Student: The target here is Hsp20, a small heat shock protein from bacteria, of a family of chaperones that help keep unfolding proteins from clumping. Its sequence, possibly one domain of the whole protein, is: MYLSRVMQILINSENGIYQKNIWQPSADIYRIEQGWLVKLDLAGVRSEDIHLSVRGQHLIIQGLRRDWIVETGQQYYSMEIAYNRFKRVIELPTHLEHARITTEYRDGMLLIWLKTAPKGGL
The starting binder, a nanobody and our first template, is: QVQLQESGGGLVQAGGSLRLSCATSTHLSDLLSVAWFRQAPGKEREFVAVLGFSSGSADYANSVKNRFTISRDNAKNTVYLQMNSLKPEDTAVYYCAAEQKSISLADLLKGDNWGQGTQVTVSS

The predicted pose of the binder on its target:
Amino acid sequence: MYLSRVMQILINSENGIYQKNIWQPSADIYRIEQGWLVKLDLAGVRSEDIHLSVRGQHLIIQGLRRDWIVETGQQYYSMEIAYNRFKRVIELPTHLEHARITTEYRDGMLLIWLKTAPKGGL
Amino acid sequence: QVQLQESGGGLVQAGGSLRLSCATSTHLSDLLSVAWFRQAPGKEREFVAVLGFSSGSADYANSVKNRFTISRDNAKNTVYLQMNSLKPEDTAVYYCAAEQKSISLADLLKGDNWGQGTQVTVSS
């Protein structure tokens, strides 16, 4: 099947390229002794603009990256940084409702510890 | 942040029972779970029990399993810890803590806001 450049753009838009308005932060996932460590690259995002949710096996990180350096009269030359709304959904191989959640946020890197409470198996 | 108030502690003889209450400032439906912890003098705070609100499932430390039961009353926004067959080793200050289904990172970074807890003393 042979597609024109315009058709490729439309196909990508319908298959999720337009969903690039919702930026998906990169993440690393570590197995640790009593659970999980999730690390997300959220450079330039304020802690007030980050929300965490837990649903079953899903950890949901969402919010807003503001473009606070915008000057009047500027023209686009090269634009690669995603701004505005972001969402990342991470599925772990366990239910998270009993997990204790602690975090660290430094230099735009978010660390999330999801530790199960010890129940004799530590 | 969710505010929690523990109550129901007291002095009881070994083999006795107590029911602790954890009243929350929000509807329990906004929470992922509520857990009980305890801290004896000179020891670290340790996990006791947790109740998940999506599944209704509970989990317990081995030292209290089959003696303690965690439950809830949604209308009162309260979680209970029924403690039966109490032993002197159960003497501690008991604390509750909640995990929220959804929380801003700014609030989460404020850290744990443990209450004053409720003292349970089990005499021999």
Where does the one sit on the other?

Tutor: Mostly on two target strands, Ile50 to Arg55 and Arg100 to Tyr105, plus the loops around Ser47 and Glu97. The binder's CDR3 runs along the first strand, pairing backbone to backbone at Lys101, Ile103, Leu105 and Ala106, while Leu105 sits among target Ile50, Thr103, Tyr105 and Leu110. CDR2 serines hydrogen-bond around target Glu97 and His98. Residues are numbered straight along each chain, not by an antibody scheme. Bear in mind that these structures and binding verdicts are all computed; nobody has measured them.

Student: Start with Ser102 to Asp, in CDR3. The serine hydrogen-bonds to target Ser53. Does the mutation improve the binder's affinity for the target?

Tutor: No, affinity is predicted to drop sharply. The model finds no docked arrangement it can trust, so there are no new contacts to read, and the old ones don't explain the size of the fall.

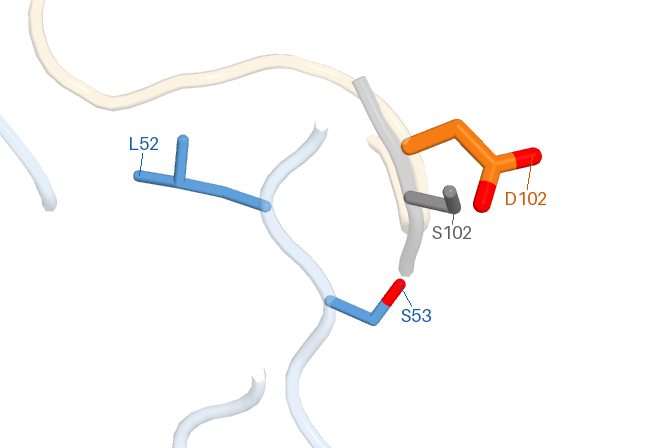
Ser102 to Asp laid onto the earlier design's pose, near target Leu52 and Ser53; old side chain gray, new one orange, target residues blue. In every panel, a dashed line is a polar contact in that particular model; a bond that most other predictions lack is treated as absent in the text.

Student: On the same template, take Ser54 to Thr in CDR2 with Asp112 to Phe in CDR3. Ser54 gives a backbone hydrogen bond to target Glu97, and Asp112 forms a salt bridge with target Arg100. How does the double mutant change engagement?

Tutor: It is predicted to weaken engagement greatly, again with no reliable pose. Phe has no charge, so it can't keep the salt bridge, but the two mutations come together and the blame can't be divided.

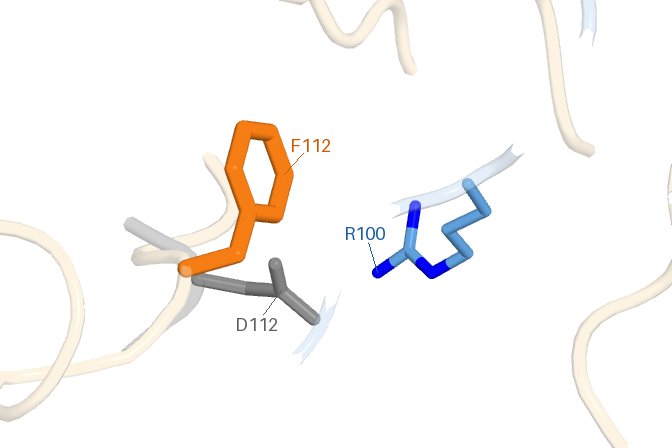
Asp112 to Phe laid onto the earlier design's pose, with target Arg100.

Student: Still on the starting template, consider Gly56 to Asp with Asp112 to Tyr. Gly56 has no steady contact with the target; Asp112 has that salt bridge to Arg100. Is this mutant a better binder?

Tutor: No, it is predicted to be a much worse one, and its placement on the target is uncertain. Tyr, like Phe, can't replace the negative charge. Even so, the new Asp56 may be contributing, and nothing here separates the two.

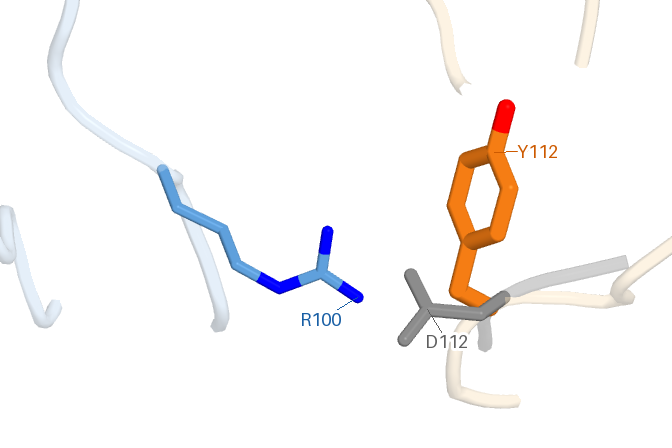
Asp112 to Tyr laid onto the earlier design's pose, with target Arg100.

Student: Back to position 102, with Ser102 to Trp. The serine's partner is still target Ser53. Does affinity improve?

Tutor: No, the predicted affinity falls a long way, and no dependable pose emerges. A likely reason is size: Trp is far bulkier than the serine it replaces in a closely paired stretch.

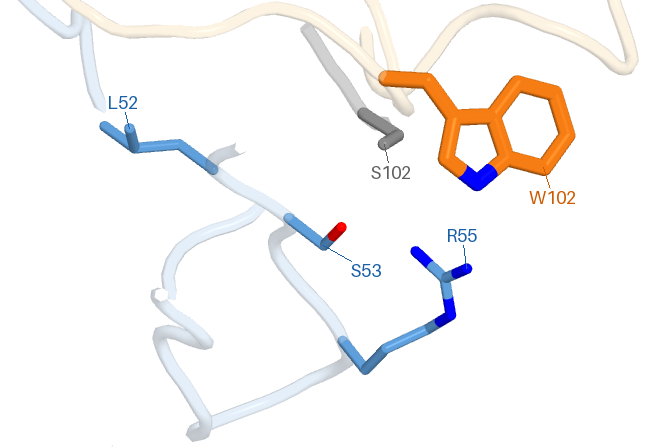
Ser102 to Trp laid onto the earlier design's pose, near target Leu52, Ser53 and Arg55.

Student: What about Leu32 to Lys in CDR1? The leucine rests against target Val54 and Glu97. How does that alter engagement with the target?

Tutor: Engagement is predicted to weaken greatly, with the binding mode left unresolved. Lys might have paired with Glu97, but it also puts a charge where a greasy side chain met Val54, which is probably costly.

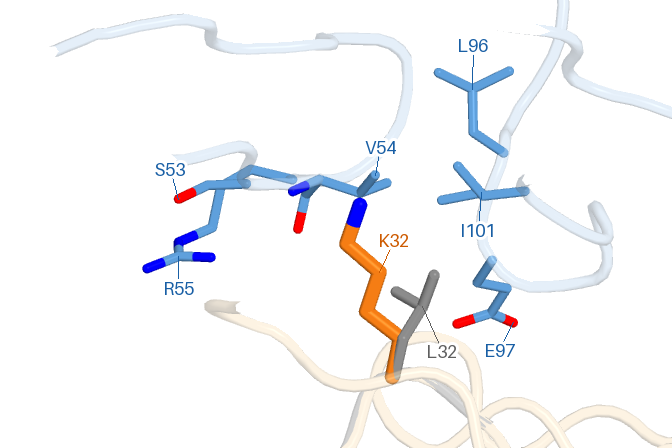
Leu32 to Lys laid onto the earlier design's pose, among target Ser53, Val54, Arg55, Leu96, Glu97 and Ile101.

Student: Next, Gly52 to Tyr in CDR2, on the starting template. The glycine only grazes target Glu97 and His98. Does it make a better binder?

Tutor: No, a much worse one by prediction. Tyr52 does lie against Glu97 and His98, but the whole pose shifts. Phe47 loses target Ala117, Val50 loses His98, and Ser54 loses its backbone hydrogen bond to Glu97. The added bulk probably pushes the neighbours out of place.

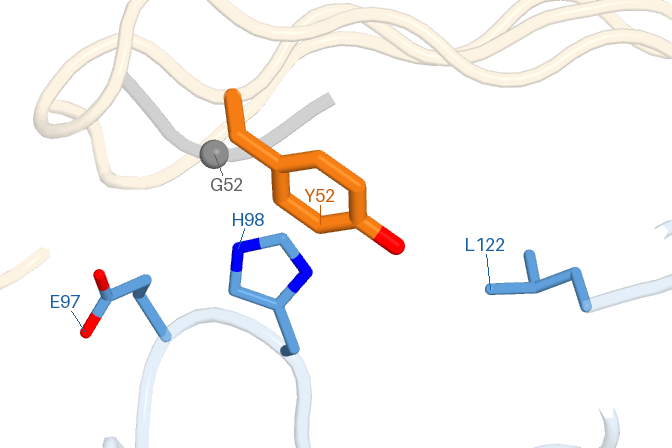
Gly52 to Tyr, with target Glu97, His98 and Leu122.

Student: Then Phe53 to Arg in CDR2 plus Ile103 to Met in CDR3. Phe53 makes only slight contact with Glu97, while Ile103 pairs backbone to backbone with target Leu52. Is affinity any better?

Tutor: No, a large drop in affinity is predicted, and the model can't settle how the mutant docks. The contacts don't show which mutation is responsible.

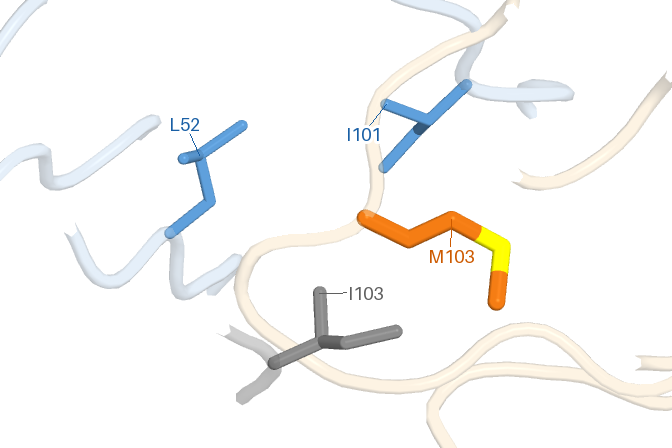
Ile103 to Met laid onto the earlier design's pose, with target Leu52 and Ile101.

Student: Now Ser104 to Asn with Asp112 to Arg, both in CDR3. Ser104 touches target His51, and Asp112 holds the salt bridge to Arg100. What happens to engagement?

Tutor: It is predicted to strengthen, so this double mutant becomes the template. Asn104's side chain hydrogen-bonds to the backbone of target Glu48 and Ile50, and Ser102 now also hydrogen-bonds to His51. Arg112 ends up near Arg100, like charge beside like charge, so the gain more plausibly comes from Asn104. That is an inference, as neither mutation is tested alone.

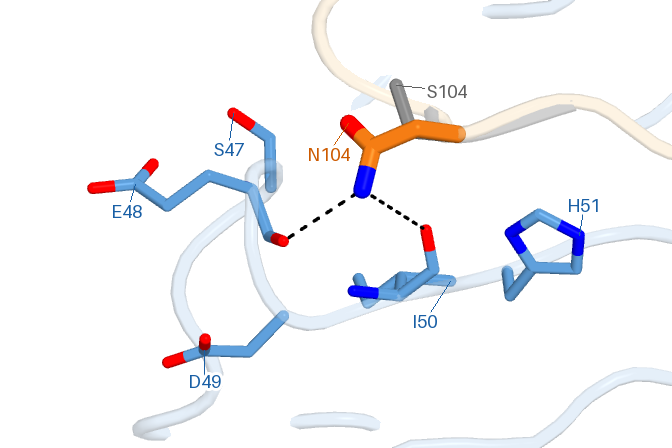
Ser104 to Asn, with target Ser47, Glu48, Asp49, Ile50 and His51.

Student: On the new template, try Glu99 to Gln with Leu105 to Val. Glu99's side chain hydrogen-bonds to the backbone of target Ile101, and Leu105 fills the greasy patch around Ile50 and Leu110. Is the result a better binder?

Tutor: It is predicted to be no different, so the template stays. Gln99 lies against Ile101 without the hydrogen bond. Val105 keeps its backbone pairing with Ile50 but, being smaller, touches only Ile50 and Leu110. Why that thinner contact costs nothing overall isn't clear.

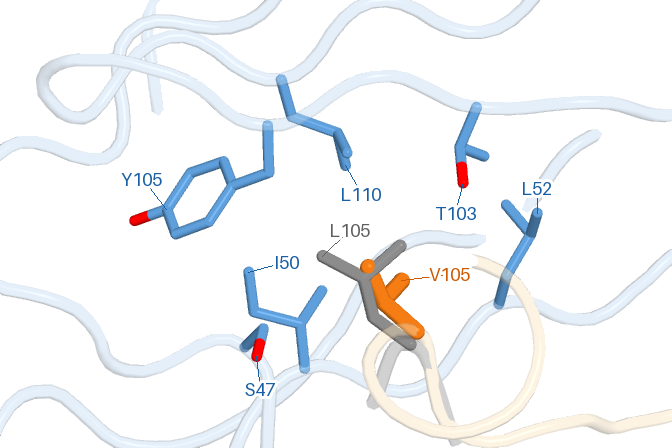
Leu105 to Val, with target Ser47, Ile50, Leu52, Thr103, Tyr105 and Leu110.

Student: Same template, now Glu99 to Ile with Asn104 to Pro. Glu99 bonds to Ile101's backbone, and Asn104 to the backbone of Glu48 and Ile50. Does affinity improve?

Tutor: No, affinity is predicted to drop sharply, without a trustworthy pose. Neither Ile nor Pro has a side chain that can hydrogen-bond, so both of those links are out of reach. Which loss matters more can't be told from a pair.

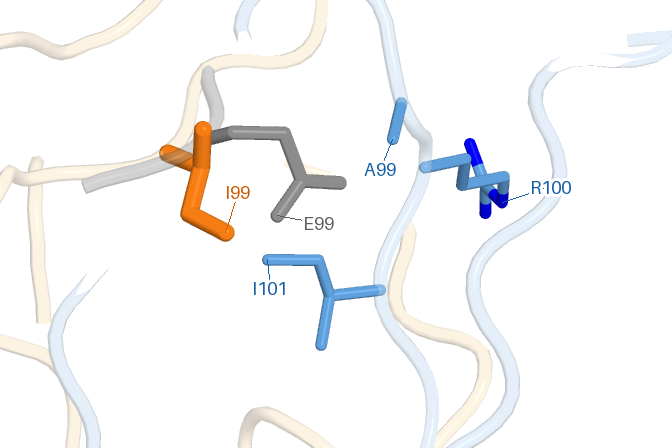
Glu99 to Ile laid onto the earlier design's pose, with target Ala99, Arg100 and Ile101.

Student: And Leu32 to Tyr with Ser102 to Thr? Leu32 rests on Val54 and Glu97; Ser102 hydrogen-bonds to His51 and Ser53. How does engagement change?

Tutor: It is predicted to weaken greatly, and the docking is again unsettled. Both new side chains are larger than the old, so crowding is possible, but the contacts don't say at which position.

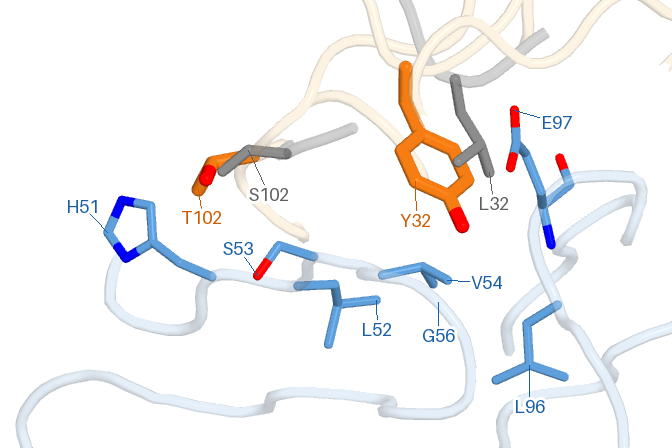
Leu32 to Tyr and Ser102 to Thr, with target His51, Leu52, Ser53, Val54, Gly56, Leu96 and Glu97.

Student: Let me retry Ser102 to Asp, this time on the template with Asn104 and Arg112. The serine touches His51 and Ser53. Is this a better binder now?

Tutor: No better and no worse, by prediction, so the template is kept. Asp102 holds the hydrogen bond to Ser53 and gains a salt bridge with target Arg55, but gives up His51. Those changes may offset each other. The same mutation fares very differently on the starting template, so its effect depends on its surroundings.

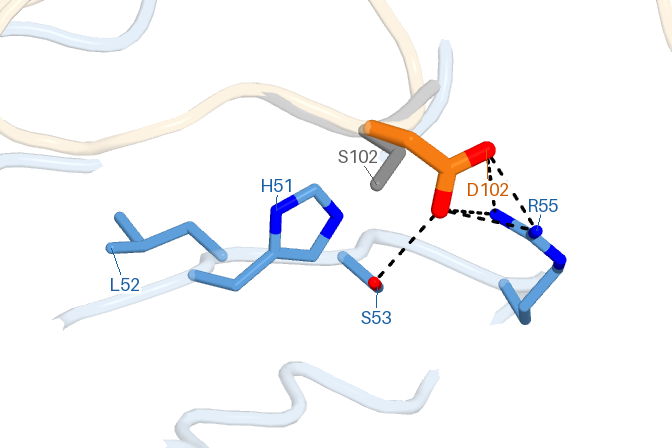
Ser102 to Asp, with target His51, Leu52, Ser53 and Arg55.

Student: Then Leu108 to Lys alone, in CDR3. The leucine lies against target Thr103. Does it raise affinity?

Tutor: Yes, affinity is predicted to improve, and Lys108 joins the template. It still covers Thr103, reaches Ile101 as well, and its side chain hydrogen-bonds to Ile101's backbone. A long, polar-tipped side chain likely suits this spot because it can do both jobs.

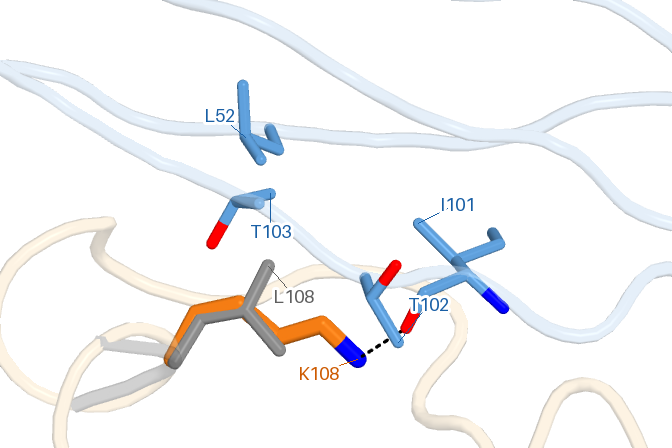
Leu108 to Lys, with target Leu52, Ile101, Thr102 and Thr103.

Student: With Lys108 in place, take Ile103 to His with Ala106 to Arg. Both pair through their backbones, Ile103 with Leu52 and Ala106 with Ser47. What does this do to engagement?

Tutor: It is predicted to weaken it greatly, leaving no pose to rely on. Arg is much larger than Ala beside Ser47 and Glu48, which may disturb the pairing, though His103 could be just as much at fault.

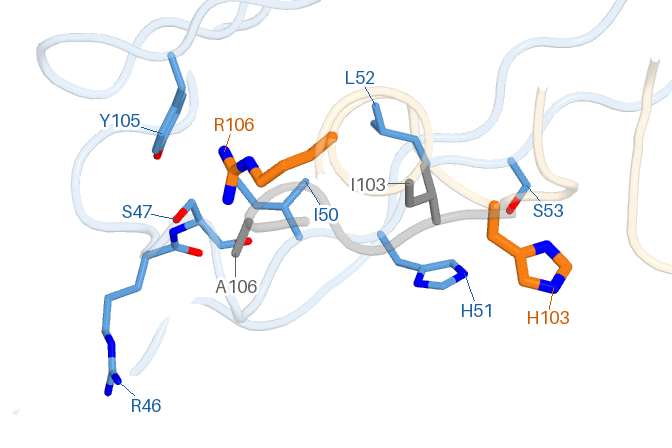
Ala106 to Arg and Ile103 to His laid onto the earlier design's pose, among target Arg46, Ser47, Ile50, His51, Leu52, Ser53 and Tyr105.

Student: Last, Gln100 to Glu with Ser102 to Asp, on the Lys108 template. Gln100 has no steady target contact; Ser102 touches His51 and Ser53. Is this a better binder?

Tutor: Yes, it is predicted to be, and both mutations are carried forward. Asp102 again bonds to Ser53 and forms the salt bridge with Arg55, while Lys101's backbone also reaches Arg55. Glu100 still has no steady contact. The opposite charges at 102 and 55 probably help, but Glu100's share is unknown.

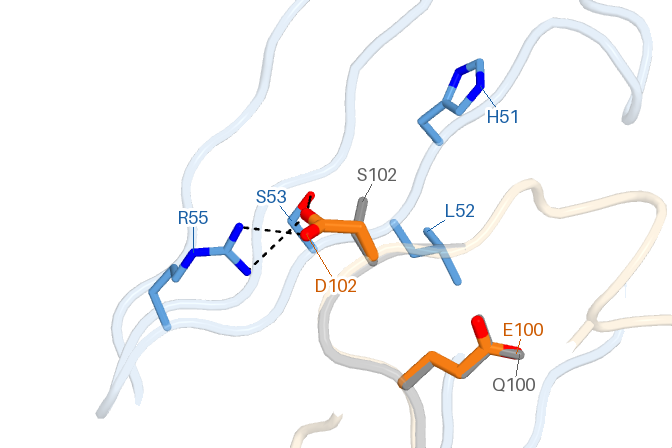
Ser102 to Asp and Gln100 to Glu, with target His51, Leu52, Ser53 and Arg55.

Student: So which design is the best overall?

Tutor: That last one, predicted to bind far better than the start. It carries Glu100, Asp102, Asn104, Lys108 and Arg112: QVQLQESGGGLVQAGGSLRLSCATSTHLSDLLSVAWFRQAPGKEREFVAVLGFSSGSADYANSVKNRFTISRDNAKNTVYLQMNSLKPEDTAVYYCAAEEKDINLADKLKGRNWGQGTQVTVSS

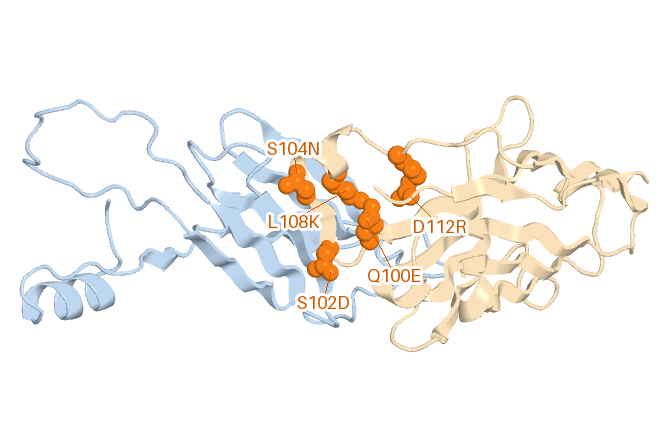
The whole final complex, target pale blue and binder pale orange, with side chains that differ from the start as orange spheres.

Student: What does this target want from a binder, then?

Tutor: The predictions favor a CDR3 that pairs along the target's Ser47 to Val54 stretch. Keep Ile103 and Ala106 there, since the mutants that change them do badly, though always in pairs. Position 105 wants a greasy side chain: Leu, with Val tolerated alongside Gln99. Position 104 appears to suit Asn, which reaches the backbone near Glu48, and position 108 suits Lys, the one gain seen from a single mutation. Position 102 wants something small: Ser works, and Asp can use Arg55, but only in the later templates, while Trp is strongly disfavored. In CDR1 and CDR2, keep Leu32 greasy and Gly52 tiny, and keep the serines that bond around Glu97 and His98. Position 112 is less clear: Asp's salt bridge to Arg100 looks valuable, yet Arg is accepted alongside Asn104. Above all, avoid bulk or stray charge where the fit is close, and retest a mutation when its neighbours change.